The starting design is an 86-residue minibinder that sits against a bacterial PIN domain nuclease, mainly through its first and third helices.

Target sequence: MIAVDTNVIVRFLTRDDEAQYLKAYRIFAESALLFIPTTVILETEWVLRFSYRFPSDRIGYALSGLLGLTNVMTENKAAVFNALAWHQQGMDFADALHLACSSSANEFVSFDKKLINKAIGLNVDIKLIDPSTLPRRWINNSSKSSIPYCL

Starting binder sequence: QRASREELFVAFLMAQVGMPPSAAQLMLRLLGPRVFREADEDDDDDDEEERYRRLDRAFQRWADRVQAIRATTGLSDEEIVERLAQ

In silico complex, binder last:
Amino acid sequence: MIAVDTNVIVRFLTRDDEAQYLKAYRIFAESALLFIPTTVILETEWVLRFSYRFPSDRIGYALSGLLGLTNVMTENKAAVFNALAWHQQGMDFADALHLACSSSANEFVSFDKKLINKAIGLNVDIKLIDPSTLPRRWINNSSKSSIPYCL
Amino acid sequence: QRASREELFVAFLMAQVGMPPSAAQLMLRLLGPRVFREADEDDDDDDEEERYRRLDRAFQRWADRVQAIRATTGLSDEEIVERLAQ
């Protein structure tokens, strides 16, 4: 199994360097098993958006196509596809990926009202907490929140 | 197990052409045999590097046809694929 970095993926997706594109294409076509770290997936979206000015839907299709290859693995492919689905519905990709990769947690804490409101609107299955709305004192054991109220 | 040429074609359509998954799968189903036949039509040489290049060139020719119709019509990608299959 081999892992690939962001550069290999960007050459494959953009074809902005023909010689490196053909080498990257060969890697994806000929390798028995490829690993793409979740951190590389996150960086790839950012590079395509900021350096290549790809529209959001094109980035989503590009990542979905690449991760759809049966020889391509990541830490949690189901989480990444959930993030891609929320991204297609207008969530920032980094936000979507952070939420999708937090399935082991009962609650997700953020100061970002846009993130919280979007996740609620999309029915993301995690409890969303804005600490700025919490009281400063400890709440008794009847609270279901695990977050200290003296934040 | 290496990706099949069918998987590579769908990935190419979604990644480089920007097709929705439904249109990419439709294109594989209706046009895949023609695309792969075009890639195979020059088999004088045996080198594996030329096989990659033949597949990539065939994929790009069909991508260019899709882009040309997109540029001149208001058709959806599914409608473009159906037109190309006629």
């Amino acid at each position: 199994m081999i892992a690939v970095d962001t550069n290999v993926i960007v050459r494959f997706l953009t074809r902005d360097d023909e010689a490196q594109y053909l080498k990257a294409y060969r890697i994806f076509a000929e390798s028995a098993l490829l690993f793409i770290p979740t951190t590389v997936i996150l960086e790839t979206e950012w590079v395509l958006r900021f350096s290549y000015r790809f529209p959001s839907d094109r980035i989503g299709y590009a990542l979905s196509g690449l991760l759809g290859l049966t020889n391509v693995m990541t830490e949690n492919k189901a989480a990444v596809f959930n993030a891609l689905a929320w991204h297609q519905q207008g969530m920032d990709f980094a936000d979507a990926l952070h939420l999708a990769c937090s399935s082991s947690a009962n609650e997700f804490v953020s100061f970002d009202k846009k993130l919280i409101n979007k996740a609620i609107g999309l029915n993301v299955d995690i409890k969303l907490i804005d600490p700025s709305t919490l009281p400063r004192r400890w709440i008794n054991n009847s609270s279901k929140s695990s977050i200290p109220y003296c934040l | 197990q290496r990706a099949s040429r069918e998987e590579l074609f769908v990935a190419f359509l979604m990644a480089q052409v920007g097709m929705p998954p439904s249109a990419a799968q439709l294109m594989l189903r209706l046009l895949g045999p023609r695309v792969f036949r075009e890639a195979d039509e020059d088999d004088d040489d045996d080198d594996e590097e030329e096989r990659y290049r033949r597949l990539d060139r065939a994929f790009q020719r069909w991508a260019d046809r899709v882009q040309a119709i997109r540029a001149t019509t208001g058709l959806s990608d599914e409608e473009i694929v159906e037109r190309l299959a006629q």

The binder's first helix lays Ala11, Met14 and Ala15 along a largely nonpolar stretch of the target between Tyr61 and Leu69, flanked by hydrogen bonds from binder Glu7 and Gln16. Its third helix faces target Arg15, Tyr21 and Tyr25. All structures and binding changes described here are computed predictions, not experimental observations.

Claim: the variant with L8I and M14I is a better binder than the starting design. Agree or disagree?

Disagree; it is predicted to bind far worse, and the starting design stays. In the first helix, Ile8 trades target Ala29 for Tyr25, Phe28 and Leu69. Ile14 keeps target Tyr61 but loses methionine's reach to Ser64 and Gly65. Binder Ala11 and Ala15 also lose their packing, suggesting that the branched side chains change how the helix sits.

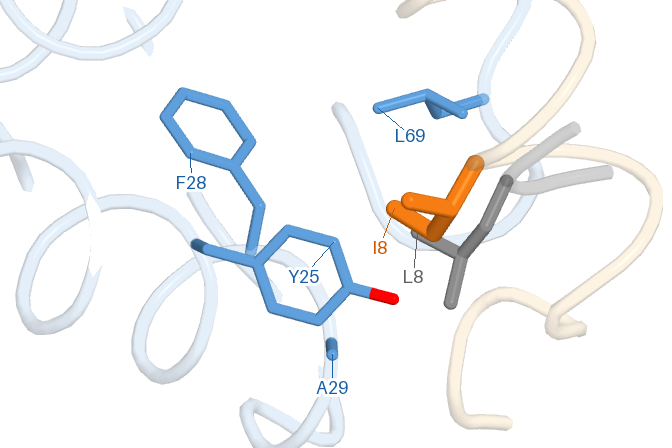
L8I is shown with the old side chain in gray, the new one in orange, and target Tyr25, Phe28, Ala29 and Leu69 in blue. These views use one predicted model apiece and draw its polar contacts as dashes; the description keeps to bonds found in a majority of the models.

What would you expect E7H and A15W to do to the strength of binding, if anything?

They are predicted to weaken it greatly, so neither is kept. In the first helix, Trp15 reaches beyond target Ala62 to Phe12, Leu13 and Gly65. However, His7 loses glutamate's hydrogen bond to target Thr70, and binder Gln16 leaves target Tyr21. The lost bonds, the bulky ring or both could be responsible.

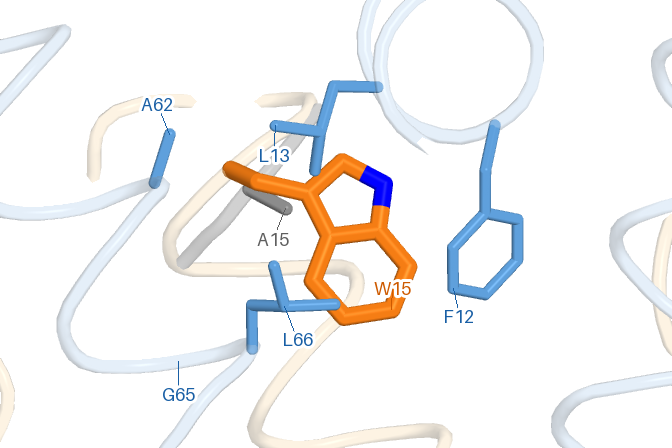
A15W is shown with target Phe12, Leu13, Ala62, Gly65 and Leu66.

Should you prioritize R2P with F59M when choosing which binders to make?

Yes; predicted binding rises, and this becomes the running best. Pro2 rests against target Glu30 as arginine did, and may stiffen the opening loop. In the third helix, flexible Met59 settles against target Tyr25, which phenylalanine only grazed. Either change could explain the gain, which comes despite a lost salt bridge between binder Glu49 and target Arg26.

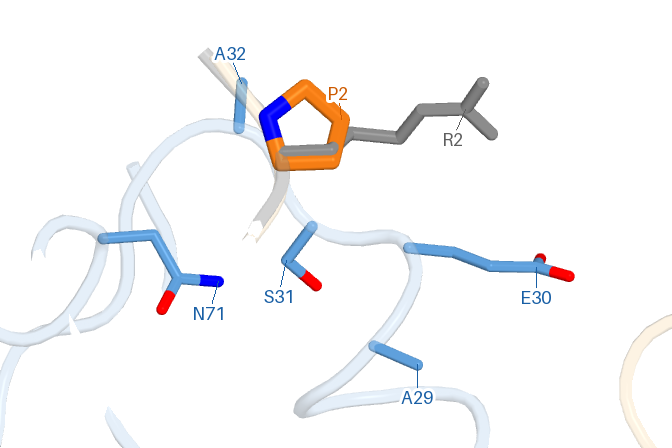
R2P is shown near target Ala29, Glu30, Ser31 and Ala32.

After P2I and Q60S, how well does this binder bind?

About as well as before, by prediction, so the running best stands. Ile2 takes over proline's contact with target Glu30, and Ser60 in the third helix preserves glutamine's hydrogen bond to target Arg15. Each replacement appears to do the same job as its predecessor.

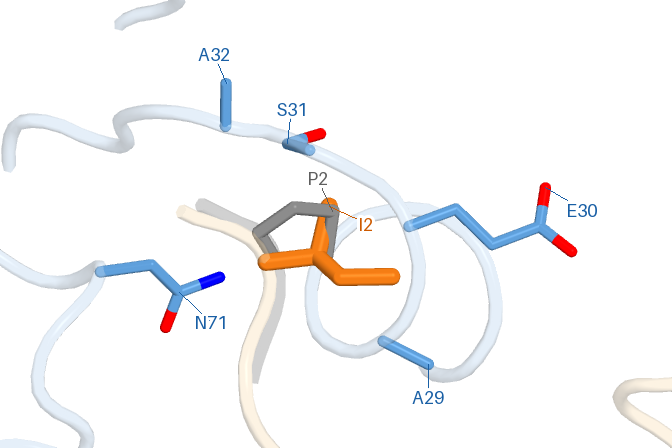
P2I is shown near target Ala29, Glu30, Ser31 and Ala32.

Does the variant with P20F and L55F bind the target less well than the running best?

Yes, far less well in the prediction, and it is dropped. Phe20 retains the loop's contact with target Tyr61, and Phe55 in the third helix engages target Tyr25 more fully than leucine. Meanwhile, binder Asp56 loses its packing against target Tyr21 and Tyr25, and binder Gln60 its hydrogen bond to target Arg15. The ring at 55 may displace its neighbors, or the loop may need proline's rigidity.

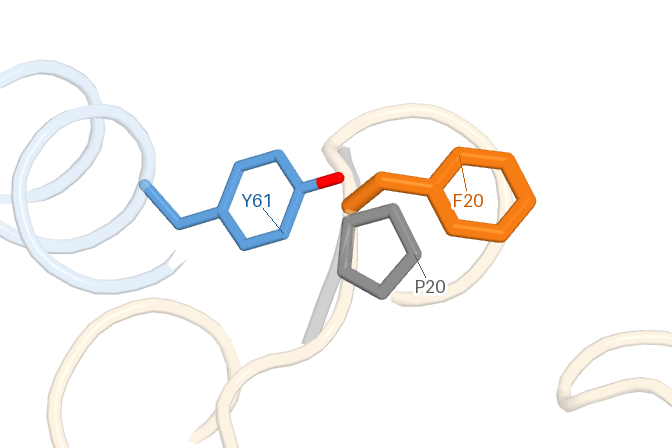
P20F is shown beside target Tyr61.

Do A15I and E50W leave the target bound more firmly than the running best does?

Yes, the computed binding is firmer, and both substitutions carry forward. Where alanine met only target Ala62, Ile15 also reaches Phe12, Leu13, Gly65 and Leu66. Its binder neighbor Gln16 exchanges a hydrogen bond to target Tyr21 for one to the backbone of target Leu13. Loop position 50 has no lasting contact before or after, so filling the hydrophobic pocket is the likelier explanation, although this step does not isolate it.

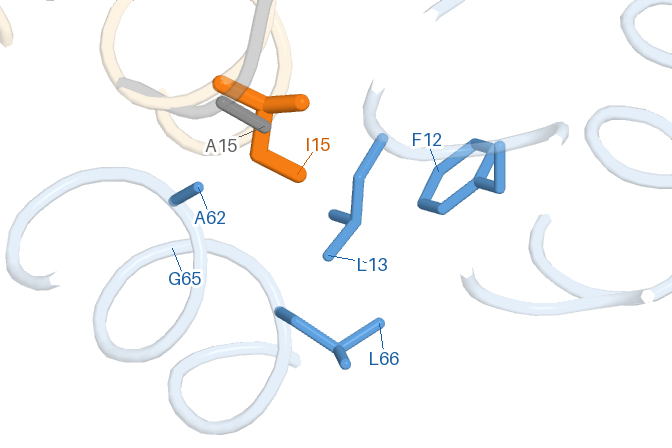
A15I is shown among target Phe12, Leu13, Ala62, Gly65 and Leu66.

Claim: the variant with I15M and D56Y is a better binder than the running best. Agree or disagree?

Disagree; it is predicted to bind worse and is set aside. Met15 reaches the same pocket residues as isoleucine, though its flexible chain may cost more to hold still. In the third helix, Tyr56 hydrogen bonds to target Arg15 and Glu18 and packs more broadly, but gives up aspartate's salt bridge to Arg15 and hydrogen bond to target Tyr21. Either substitution could account for the decline.

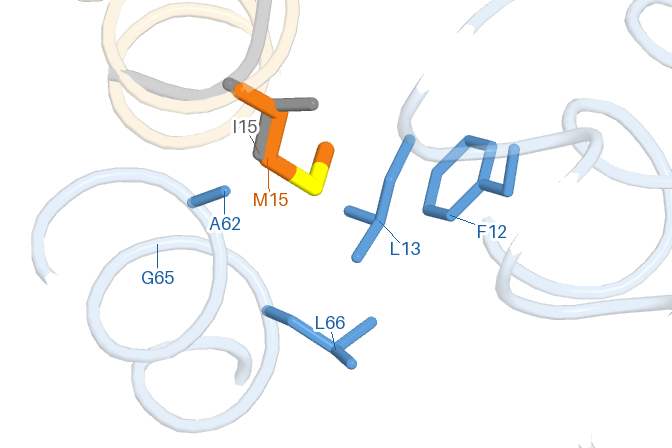
I15M is shown among target Phe12, Leu13, Ala62, Gly65 and Leu66.

What would you expect D43E and D47S to do to binding, if anything?

Essentially nothing, according to the prediction, and neither is kept. Both positions lie in the binder's acidic loop and make no lasting target contact in either form. Binder Gln60 loses its hydrogen bond to target Arg15, which suggests that bond is dispensable.

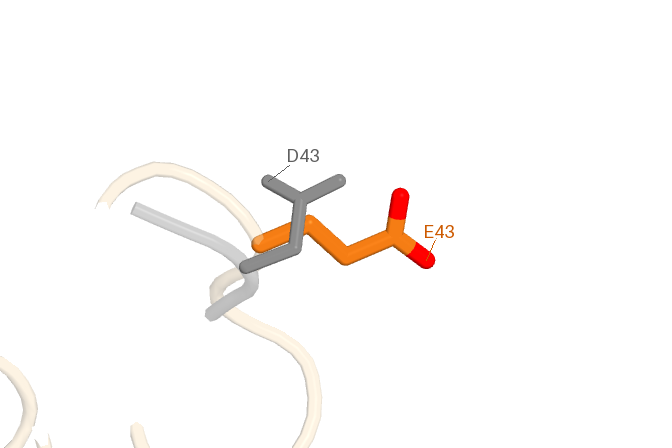
D43E is shown with no target residue close enough to draw.

Should you prioritize the variant with A3P and D42E?

There is no particular reason to; predicted binding is about unchanged, and the running best stands. In the opening loop, Pro3 nestles against target Phe28, Ala29, Leu69 and Asn71, which alanine only brushed. Loop position 42 stays clear of the target. The contacts do not explain why closer packing brings no gain.

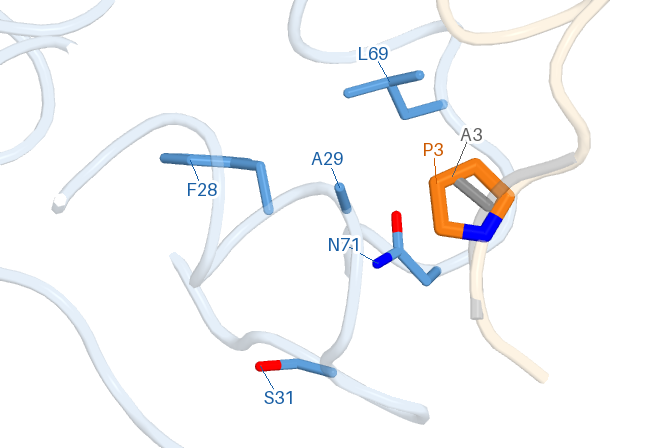
A3P is shown with target Phe28, Ala29, Leu69 and Asn71.

After F9L and A63G, how well does this binder bind?

It is expected to bind about as well as before, and the pair is not adopted. Neither position 9 in the first helix nor 63 in the third engages the target, before or after. Glycine can destabilize a helix, but no binding penalty appears for this pair.

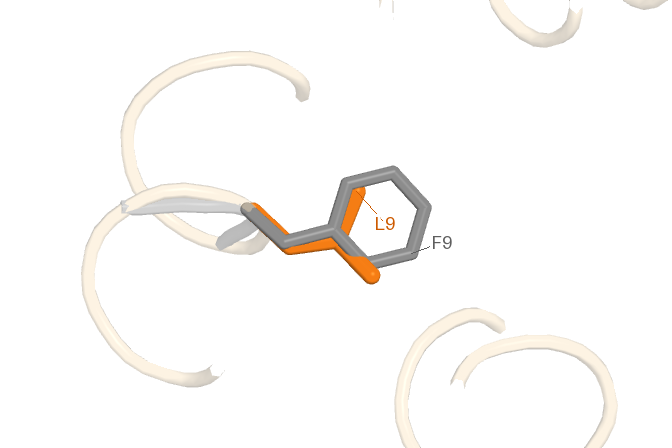
F9L is shown with no target residue within drawing range.

Does the variant combining A3P and A63G bind less well than the running best?

No, it is predicted to bind about as well, and the running best stays. Pro3 again turns alanine's glancing contacts into packing with target Phe28, Ala29, Leu69 and Asn71, while Gly63 remains outside the interface.

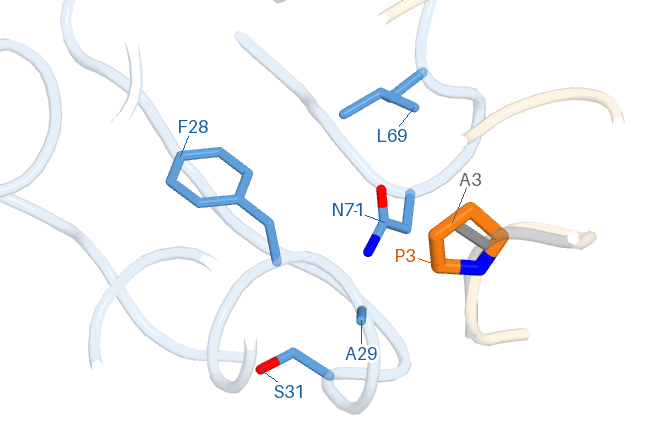
A3P appears beside target Phe28, Ala29, Ser31, Leu69 and Asn71.

Do A3P and R53E leave the target bound more firmly?

No, about as firmly in the model, so neither is retained. Pro3 makes the same contacts as in the previous step. In the third helix, Glu53 reverses a charge and gives up arginine's faint touch on target Leu22. With different partners giving the same result, proline at 3 looks neutral.

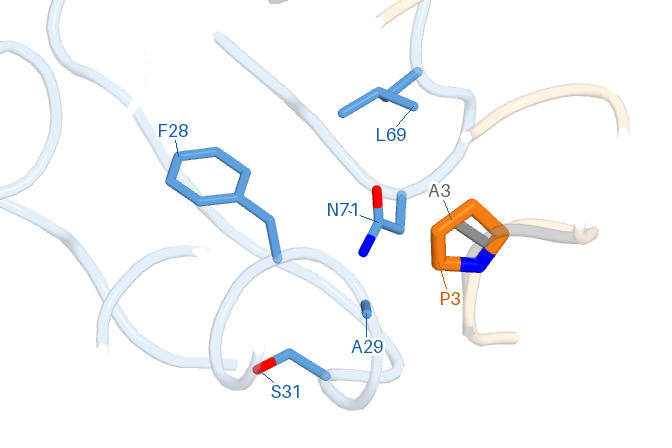
A3P is drawn against target Phe28, Ala29, Leu69 and Asn71.

Claim: the variant with L8R and Y52M is a better binder than the running best. Agree or disagree?

Disagree; predicted binding is about equal, and the pair is left behind. Arg8 keeps leucine's contact with target Ala29, plausibly through its hydrocarbon stem. In the third helix, Met52 holds on to target Tyr25 but trades Ala29 and Glu30 for Arg26. Binder Glu48 gains a salt bridge to that arginine while binder Met59 loses target Tyr25, so gains and losses may cancel.

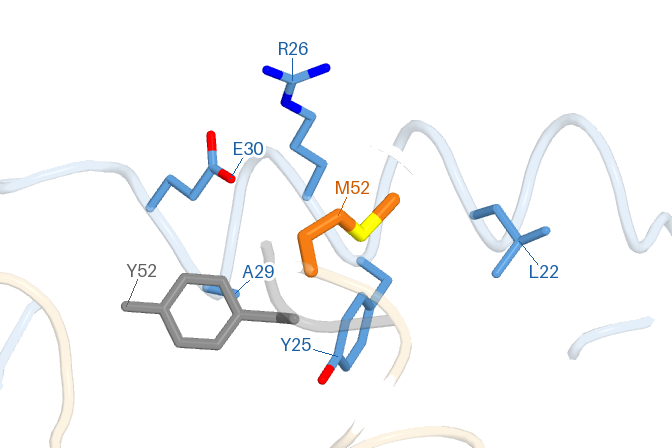
Y52M is shown with target Tyr25, Arg26, Ala29 and Glu30.

What would you expect E7K and A11N to do to the strength of binding?

They are predicted to weaken it sharply and are discarded. Lys7 loses glutamate's hydrogen bonds to the side chain and backbone of target Thr70. Asn11 keeps alanine's contact with target Leu69, adds Phe12 and bonds to the Gly65 backbone, but puts a polar amide in greasy surroundings. Binder Ile15 also loses target Leu66. Both steps that replace Glu7 fare badly, which hints at its importance, though each includes another substitution.

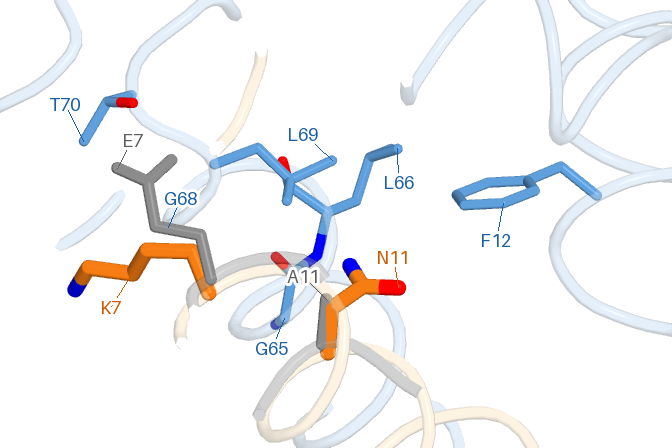
A11N and E7K are shown with target Phe12, Gly65, Leu66, Leu69 and Thr70.

Should you prioritize P2K with L55E?

Not especially; computed binding is about the same, and the running best holds. Lys2 lies against target Glu30 as proline does, with no salt bridge despite the opposite charges. Glu55, like leucine, only skims target Tyr25, and binder Asp56 loses contact with that ring at no evident cost.

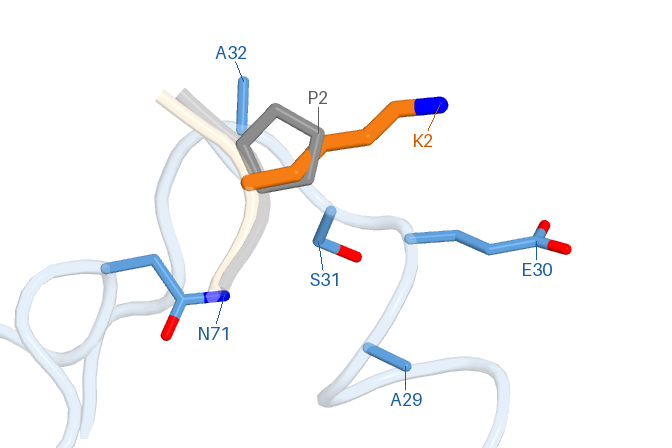
P2K is shown near target Ala29, Glu30, Ser31 and Ala32.

After Q1L and P21E, how well does this binder bind?

The prediction is about as well as before, so neither carries forward. Binder position 1 hydrogen bonds to target Ala32 from backbone to backbone, which leucine can do as readily as glutamine. Glu21 in the second helix loses proline's contact with target Tyr61, apparently a minor one.

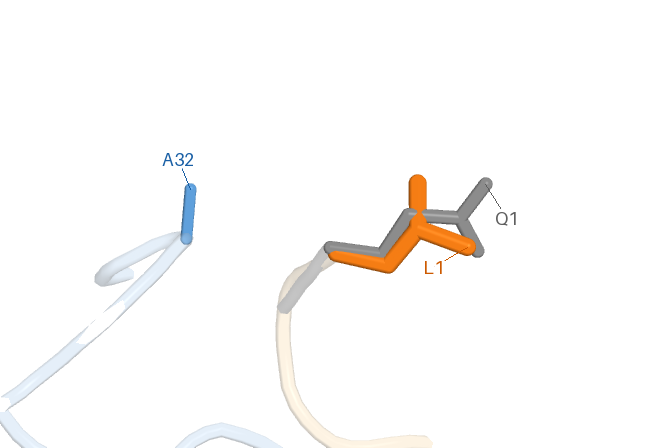
Q1L is shown beside target Ala32.

Does the binder with F12Y and Y52P bind less well than the running best?

No, about as well in the model, and the running best remains. Either ring at binder position 12, in the first helix, only grazes target Arg15 and Tyr21. Pro52 loses target Glu30 but keeps Ala29 and Tyr25, including the backbone hydrogen bond to the latter. Proline may be tolerated because it falls near the start of the third helix.

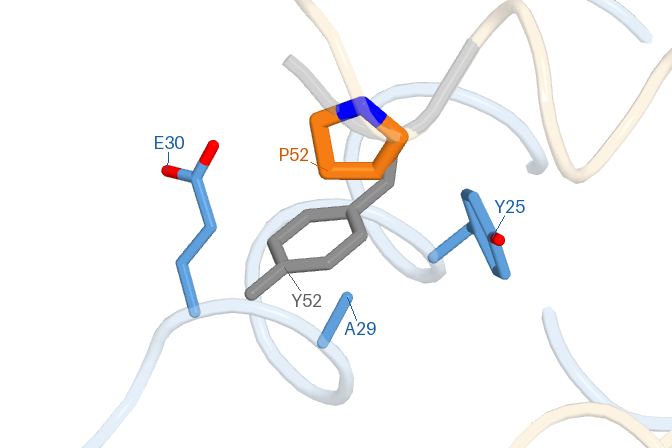
Y52P is shown with target Tyr25, Ala29 and Glu30.

Do M14R and Q16N leave the target bound more firmly than the running best does?

No, predicted binding is less firm, and both are rejected. Arg14 gains a hydrogen bond to target Ser64 but loses methionine's contact with target Tyr61. Asn16, a carbon shorter than glutamine, no longer bonds to the backbone of target Phe12 and Leu13. Lost packing, lost reach or both may weaken the first helix's hold.

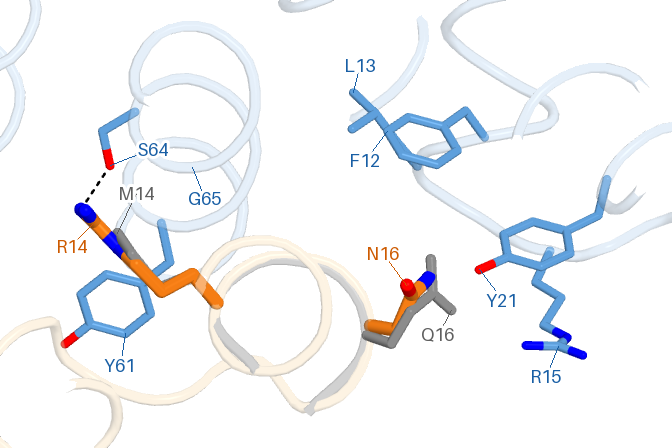
M14R and Q16N are shown with target Phe12, Leu13, Arg15, Tyr61, Ser64 and Gly65.

Claim: the variant with L55I and D56N is a better binder than the running best. Agree or disagree?

Disagree; it is predicted to be about equal and is not adopted. Ile55 sits more snugly against target Tyr25 than leucine. Asn56 keeps the hydrogen bond to target Tyr21, while shedding both the salt bridge to target Arg15 and the repulsion from target Glu18. Those electrostatic changes may offset each other.

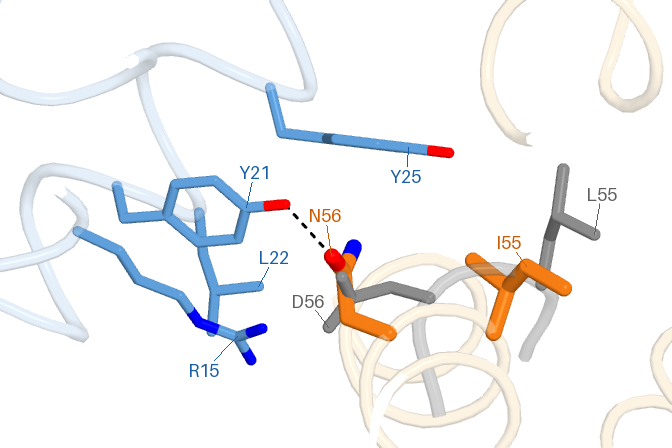
D56N and L55I are shown with target Arg15, Tyr21, Leu22 and Tyr25.

The best design overall carries R2P, A15I, E50W and F59M. It is predicted to bind better than the start, and its interface is modelled with confidence.

Final binder sequence: QPASREELFVAFLMIQVGMPPSAAQLMLRLLGPRVFREADEDDDDDDEEWRYRRLDRAMQRWADRVQAIRATTGLSDEEIVERLAQ

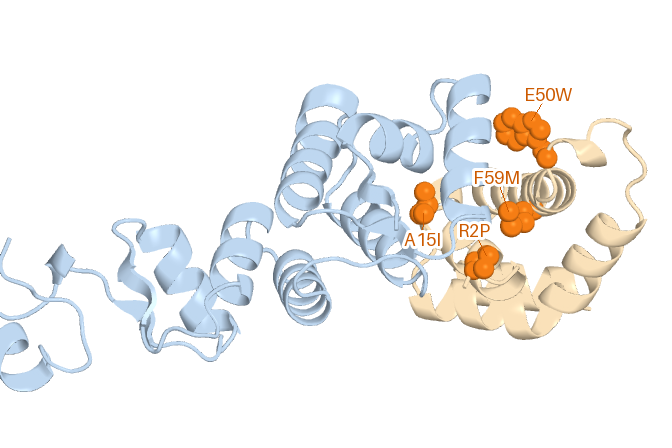
The final complex is shown with the target in pale blue, the binder in pale orange, and the side chains that differ from the start as orange spheres.

Against this target, the predictions favor a first helix that combines fitted hydrophobic side chains with polar anchors, though paired substitutions make each position's role an inference. They favor isoleucine at binder position 15, in the pocket of target Phe12, Leu13, Ala62, Gly65 and Leu66. Around it, they favor a small Ala11 against target Leu69, a long nonpolar Met14 spanning target Tyr61, Ser64 and Gly65, Glu7 bonded to target Thr70, and Gln16 reaching the target backbone.

On the third helix, they favor Met59 against target Tyr25 and a compact hydrogen-bonding residue at 56, aspartate or asparagine, facing target Tyr21. The binder's opening residues, the acidic loop positions tested, and positions 52 and 60 tolerate variety. The predictions argue against variants that put histidine or lysine at 7, a polar group at 11, isoleucine or arginine at 14, or a shorter amide at 16. They also disfavor those with aromatic rings at 15, 20, 55 or 56, even where a ring touches more of the target.